Scientist: This site mixes greasy leucines, an isoleucine and a tryptophan with charged side chains of both signs. How does a binder cover the nonpolar surface while accommodating those charges? The target is a helix-turn-helix DNA binding domain protein from unclassified Caudoviricetes, and the design is an 82-residue minibinder.

The target sequence is: MQVSRREEALAKELYEHDMGIHQAEDMPWEQQIDRVTTMYRRLASTIVNSRWFKKELDSSFYRGKNSR

The starting binder is: SIEEEMDELLEFIVDVAYEMVKSGNEDVSAEEILEEARKELDEKQRKLLDKLIEEMEEDGIDILDFIRRLIRFIEFLIRKLQ

The two are predicted to dock like this:
Amino acid sequence: MQVSRREEALAKELYEHDMGIHQAEDMPWEQQIDRVTTMYRRLASTIVNSRWFKKELDSSFYRGKNSR
Amino acid sequence: SIEEEMDELLEFIVDVAYEMVKSGNEDVSAEEILEEARKELDEKQRKLLDKLIEEMEEDGIDILDFIRRLIRFIEFLIRKLQ
Repeated sequence: MQVSRREEALAKELYEHDMGIHQAEDMPWEQQIDRVTTMYRRLASTIVNSRWFKKELDSSFYRGKNSR
Repeated sequence: SIEEEMDELLEFIVDVAYEMVKSGNEDVSAEEILEEARKELDEKQRKLLDKLIEEMEEDGIDILDFIRRLIRFIEFLIRKLQ
């Protein structure tokens, strides 16, 4: 699954939140298989394109300028 | 298109999850969120949701697990807003 750079960054952040600090260091995002990364990428893309996210986080930090 | 409508249904589920998590004083379950979302959909949208769930399962994504992760992420993102 392909997503914007901002959606990819959010997907990684969500993965690391789920894993916790120590486990994310041992199982880095960049080494995860497609099944895992597809789950988080789909989550991130859906959140970024949702109505509440656009409304509440309409700032440059999370704004999906390149949303798909 | 059907794909755009399916994406909109997932986005709608996120919106339902947000409202329930934001207003809830107790644990909100993925099952409750899915049922609430289905209640607000018409018959055509429910059938499309069923198809979406089936397609996600073919991709290895369980809808309830997806929503459980949404709950955690919404709580996480809300905390960042505070």

Colleague: All the structures and effects here are computed predictions, with no binding measurements behind them. Each variant is built on the best design so far, the template, and compared with it.

Scientist: What happens with isoleucine in place of the binder's Leu48, a helix 3 residue with no lasting target contact?

Colleague: Predicted affinity is about the same, so the template stays. Ile48 also makes no steady contact, which probably explains the tolerance, although binder Phe73 loses touch with target Ile47.

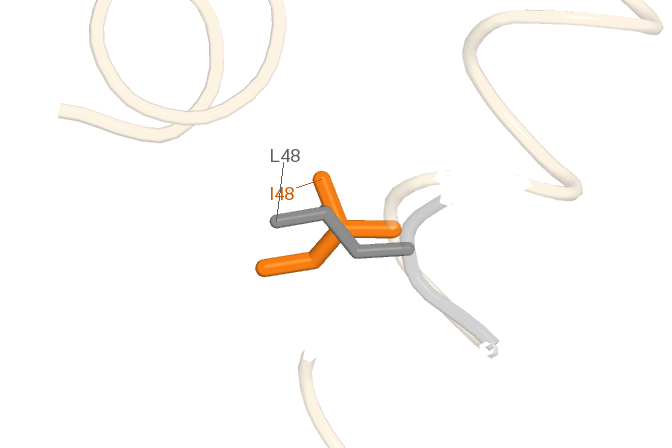
Isoleucine (orange) in place of Leu48 (gray), with no target residue, blue in other close-ups, near enough to draw. These views use one predicted model apiece and draw its polar contacts as dashes; only those that persist from model to model count as bonds in the text.

Scientist: What about tyrosine in place of Val14, with glutamine in place of Phe66? In helix 1, Val14 rests against target Thr46, Ser50 and Trp52; in helix 4, Phe66 meets target Arg42 and Leu43.

Colleague: Predicted affinity decreases sharply, and the pair is dropped. The model cannot place this binder reliably, so there are no new contacts to interpret. Tyrosine may crowd its site and glutamine may sacrifice nonpolar packing, but their effects cannot be separated.

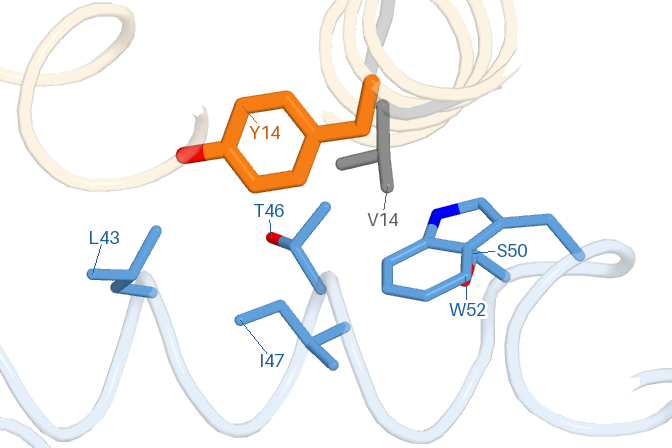
Tyrosine in place of Val14, with target Thr46, Ser50 and Trp52.

Scientist: In binder helix 4, Phe76 lies against target Glu13 and His17. How does tyrosine in place of Phe76 fare?

Colleague: It is predicted to be helpful, and this variant becomes the template. Tyr76 keeps both contacts, reaches target Leu14 and hydrogen-bonds to Glu13. The hydroxyl probably suits a ring sitting beside a carboxylate. The gain comes despite binder Ile61 and Phe73 losing contact with target Met39 and Ile47, respectively.

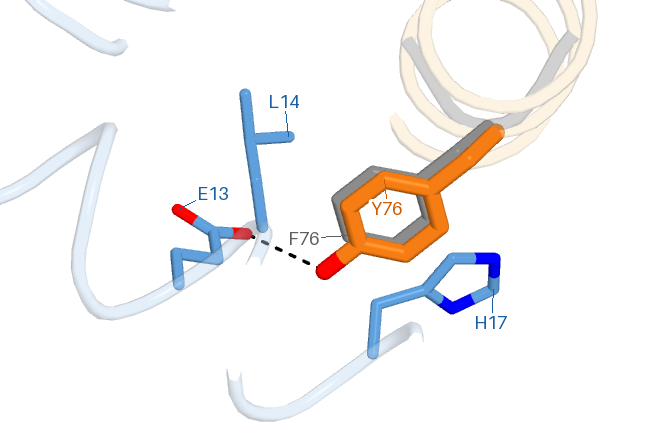
Tyrosine in place of Phe76, with target Glu13, Leu14 and His17.

Scientist: And glutamine in place of Glu5, in helix 1, which has no regular partner on the target?

Colleague: The predicted effect is neutral, and Glu5 stays. Glutamine finds no partner either, suggesting that this charge matters little to the interface.

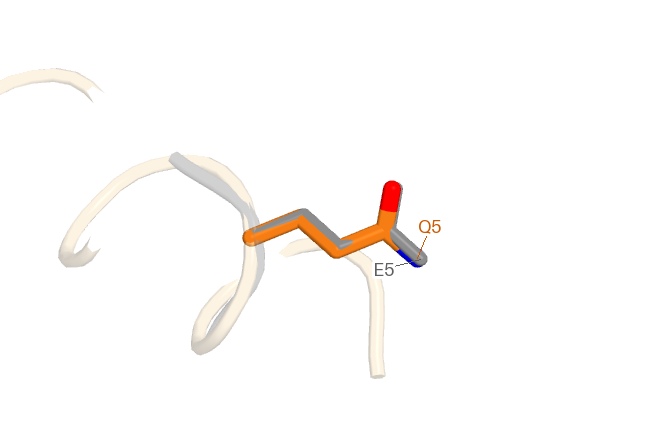
Glutamine in place of Glu5, with no target residue close enough to show.

Scientist: Take serine in place of Val14, plus phenylalanine in place of Leu81. The valine now touches target Thr46 and Ser50, and the leucine, in helix 4, touches target Leu57.

Colleague: Predicted affinity increases, and both mutations enter the template. Ser14 hydrogen-bonds to target Ser50 and Trp52, while Phe81 keeps the Leu57 contact. A small hydroxyl side chain may match those polar groups better than valine, though the larger ring at 81 could also contribute. Neither mutation appears alone, so neither can take the credit.

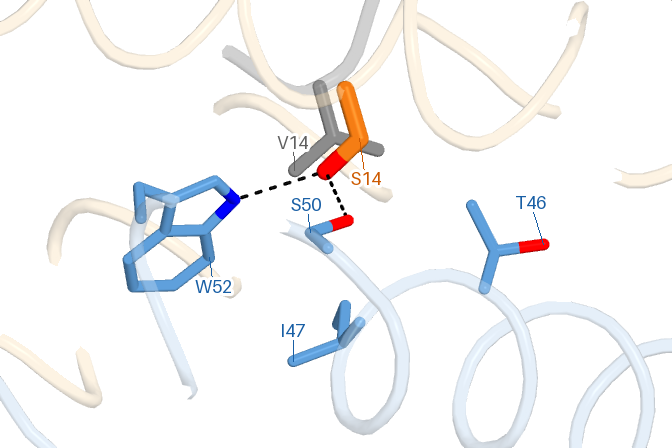
Serine in place of Val14, with target Thr46, Ile47, Ser50 and Trp52.

Scientist: In helix 1, what of alanine in place of Lys22 and glycine in place of Ser23? The lysine forms a salt bridge with target Glu56; the serine has no steady contact.

Colleague: Together they are predicted to be harmless, but are not adopted. Neither new residue engages the target, and binder Tyr18 also loses its hydrogen bond to Glu56. Those polar links may be worth little, perhaps because water competes for them.

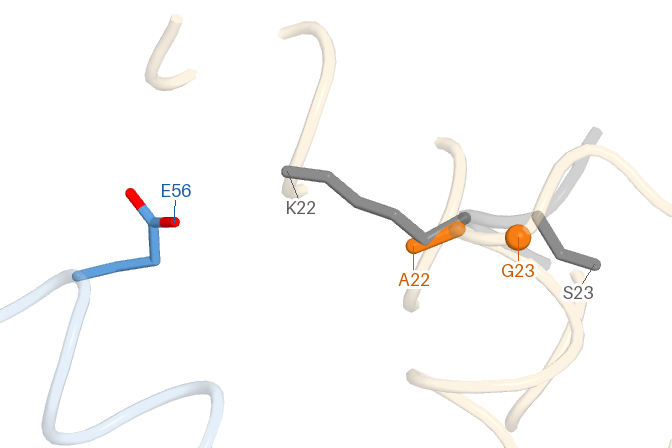
Alanine in place of Lys22 and glycine in place of Ser23, with target Glu56.

Scientist: Binder Arg68 sits in helix 4 without a persistent target contact. What does asparagine in its place do?

Colleague: Predicted affinity hardly moves, and the template is unchanged. Asn68 likewise has no partner. Binder Phe81 picks up contacts with target Phe53 and Glu56, without evident benefit.

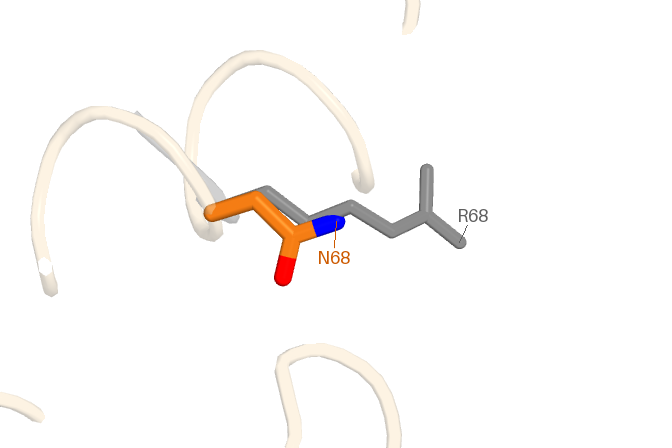
Asparagine in place of Arg68, with no target residue within drawing range.

Scientist: How about alanine in place of Phe73? That helix 4 ring touches target Leu14, Asp18, Tyr40 and Leu43.

Colleague: This variant is more likely to bind, by the model, and becomes the template. Ala73 touches only Leu14, and binder Arg69 loses contact with target Leu43, so the contacts do not explain the gain. Possibly the ring is crowded or poorly suited beside charged Asp18, or alanine helps by favoring the helix.

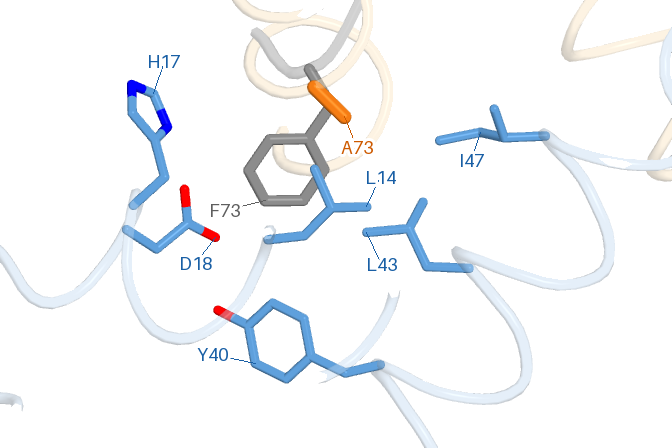
Alanine in place of Phe73, with target Leu14, Asp18, Tyr40 and Leu43.

Scientist: One turn away, consider lysine in place of Arg69. The arginine makes a salt bridge with target Asp18, lies against Met39 and Tyr40, and hydrogen-bonds to that tyrosine.

Colleague: The predicted effect is negligible, so Arg69 remains. Lysine keeps the Met39 and Tyr40 packing but loses both polar links. The long hydrocarbon stem, which both residues have, may matter more than the tip.

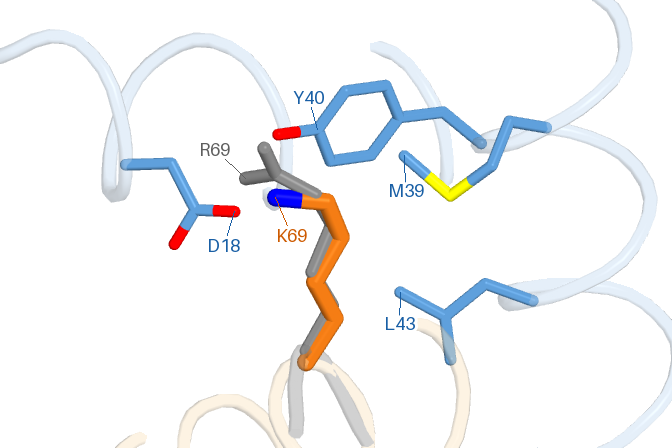
Lysine in place of Arg69, with target Asp18, Met39 and Tyr40.

Scientist: What follows from lysine in place of Asp59 and histidine in place of Arg72? The original residues, in helices 3 and 4, form salt bridges with target Arg42 and Asp18, respectively.

Colleague: The variant is about as likely to bind, by the model, and is not carried forward. Lys59 puts a positive charge near positive Arg42, and His72 only grazes target His17 and Asp18. Those contacts would suggest a penalty; perhaps water screens the charges.

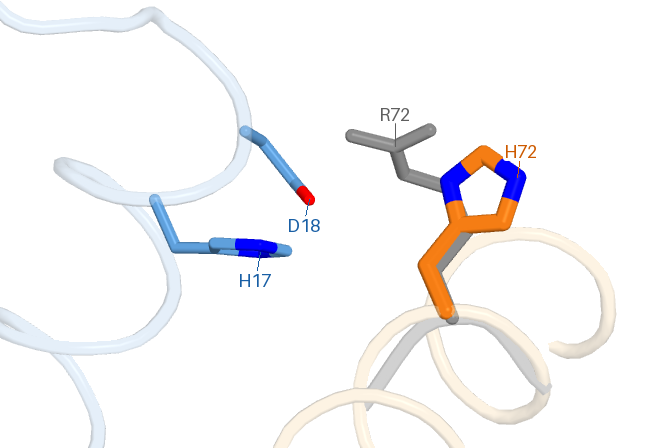
Histidine in place of Arg72, with target His17 and Asp18.

Scientist: And glutamate in place of Asp59 alone, at that same bridge to target Arg42?

Colleague: Predicted affinity holds level, and the template keeps aspartate. Glu59 preserves the bridge with a longer side chain. Alongside the lysine variant, this suggests that position 59 is undemanding about length and charge.

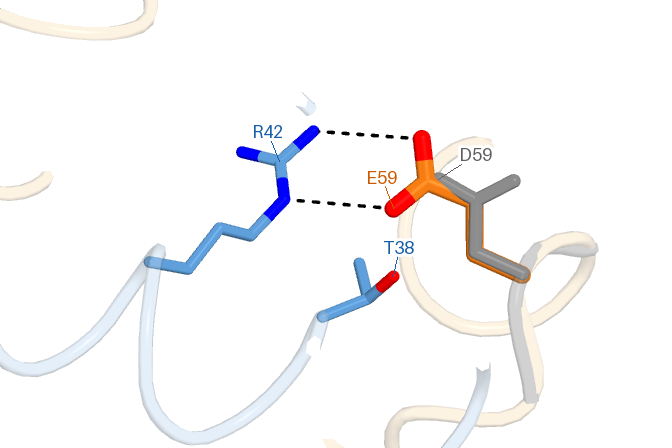
Glutamate in place of Asp59, with target Thr38 and Arg42.

Scientist: In helix 1, binder Asp15 hydrogen-bonds to the backbone of target Arg51 and Trp52 and leans on Arg51. What about serine in place of Asp15?

Colleague: It is predicted to be harmless, though it is not kept. Ser15 loses those bonds and merely brushes Trp52, while binder Leu77 shifts from target Trp52 to Phe53. A carboxylate suits backbone amides, yet here it seems dispensable, for reasons the contacts leave unclear.

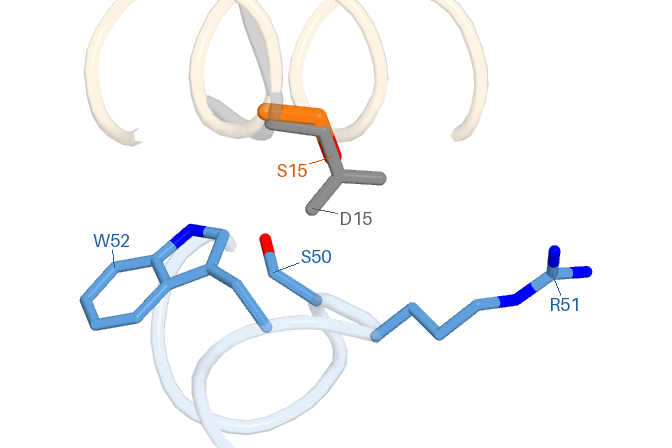
Serine in place of Asp15, with target Ser50, Arg51 and Trp52.

Scientist: Further along that helix, Tyr18 rests on target Trp52 and hydrogen-bonds to target Glu56. How does phenylalanine in place of Tyr18 compare?

Colleague: There is little change in predicted affinity, and Tyr18 stays. Phe18 contacts both residues without the hydrogen bond, and binder Lys22 loses its salt bridge to Glu56. Again, polar links to Glu56 look optional.

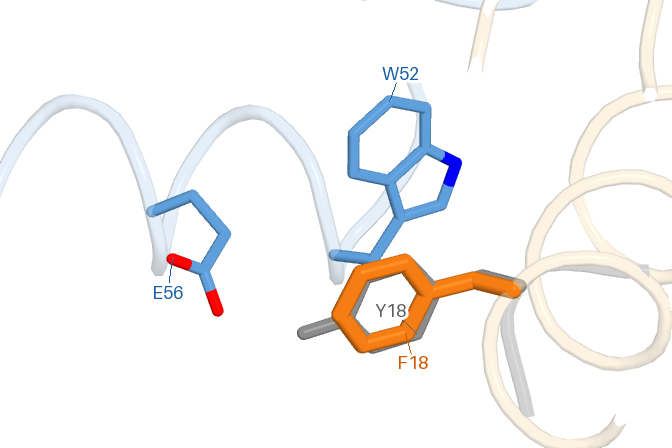
Phenylalanine in place of Tyr18, with target Trp52 and Glu56.

Scientist: Suppose there is tyrosine in place of Asp15, that backbone partner of target Arg51 and Trp52, and glutamine in place of Ile61, a loop residue touching target Met39?

Colleague: The combined predicted effect is neutral, leaving the template as it is. Tyr15 scarcely reaches Trp52. Gln61 keeps the Met39 contact and hydrogen-bonds to target Arg42. Elsewhere, binder Ser14 gains a backbone hydrogen bond with Trp52, while binder Leu77 loses contact with it. Gains and losses may cancel, or each may be small.

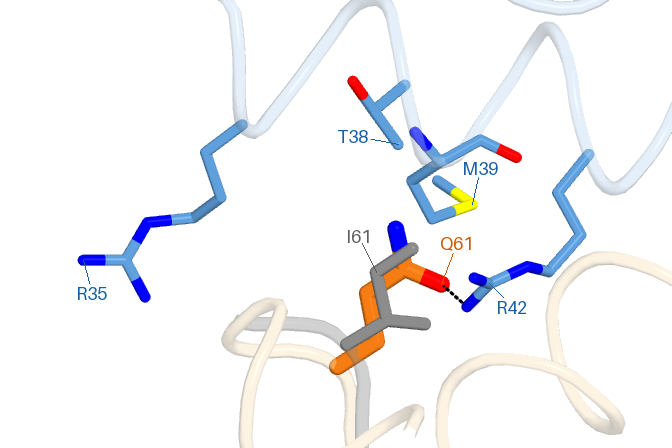
Glutamine in place of Ile61, with target Arg35, Thr38, Met39 and Arg42.

Scientist: What about tyrosine in place of Phe81, whose ring in this template meets target Phe53 and Glu56?

Colleague: By the model, binding is about equally likely, so Phe81 is retained. Tyr81 instead contacts target Glu13 and Phe61, hydrogen-bonding to Glu13. Binder Leu77 trades target Trp52 for Leu10, and binder Tyr18 and Lys22 lose their polar links to Glu56. The hydroxyl seems to exchange one set of contacts for a comparable one.

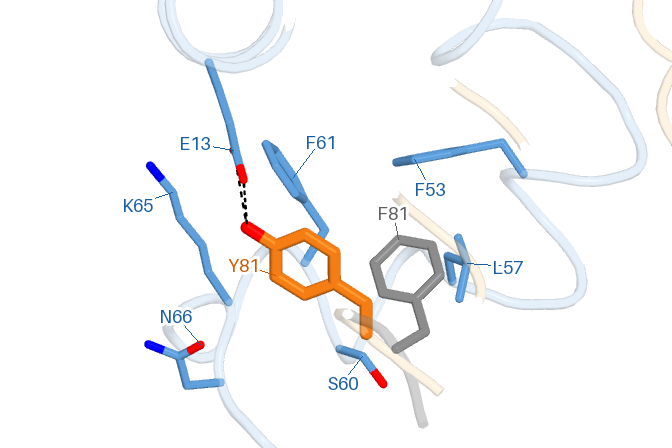
Tyrosine in place of Phe81, with target Glu13, Phe53 and Phe61.

Scientist: And isoleucine in place of Tyr18, with glutamate in place of Phe66? The tyrosine engages target Trp52 and Glu56, and the phenylalanine covers target Met39, Arg42 and Leu43.

Colleague: The pair is predicted to be harmful and is discarded. Ile18 still touches Trp52, but Glu66 only skims Met39. Binder Ser14 loses its hydrogen bonds, and binder Asp15 its packing against target Arg51. New contacts, from binder Lys22 and Ile78 to Trp52 and from Phe81 to target Ser60, do not compensate. A carboxylate probably fits this nonpolar patch poorly, consistent with the glutamine variant, but both carry a second mutation that could be responsible.

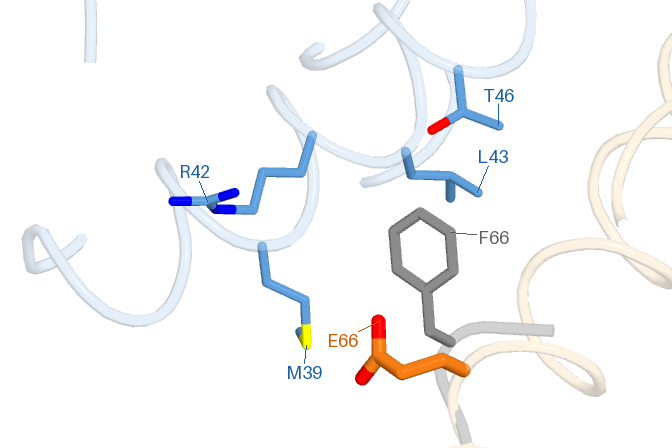
Glutamate in place of Phe66, with target Met39, Arg42 and Leu43.

Scientist: Which design comes out best overall?

Colleague: The one with serine in place of Val14, alanine in place of Phe73, tyrosine in place of Phe76 and phenylalanine in place of Leu81. By the model, it is far more likely to bind than the starting design, and its interface is confidently predicted.

Its sequence is: SIEEEMDELLEFISDVAYEMVKSGNEDVSAEEILEEARKELDEKQRKLLDKLIEEMEEDGIDILDFIRRLIRAIEYLIRKFQ

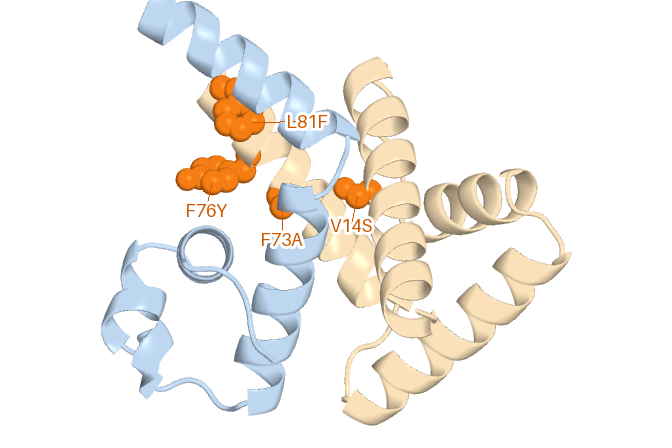
The whole final complex, with the target pale blue, the binder pale orange and the side chains that differ from the start as orange spheres.

Scientist: So what does this target want from a binder?

Colleague: The predictions favor an interface carried mainly by binder helices 1 and 4. The clearest preferences are tyrosine at 76, offering a ring to target Leu14 and His17 and a hydroxyl to Glu13, and small alanine over phenylalanine at 73. Serine at 14, bonding to target Ser50 and Trp52, is favored jointly with phenylalanine at 81.

Nonpolar cover comes from binder Phe66, Leu70, Ile74 and Leu77 and an aromatic ring at 18, spread over target Met39, Leu43, Ile47 and Trp52, though positions 70, 74 and 77 are never varied. The salt bridges from binder positions 22, 59, 69 and 72 appear negotiable, as do the bonds from 15. The predictions argue against a bulky residue at 14 or a polar one at 66, and leave isoleucine at 18 suspect, with the caution that these warnings all rest on paired mutations.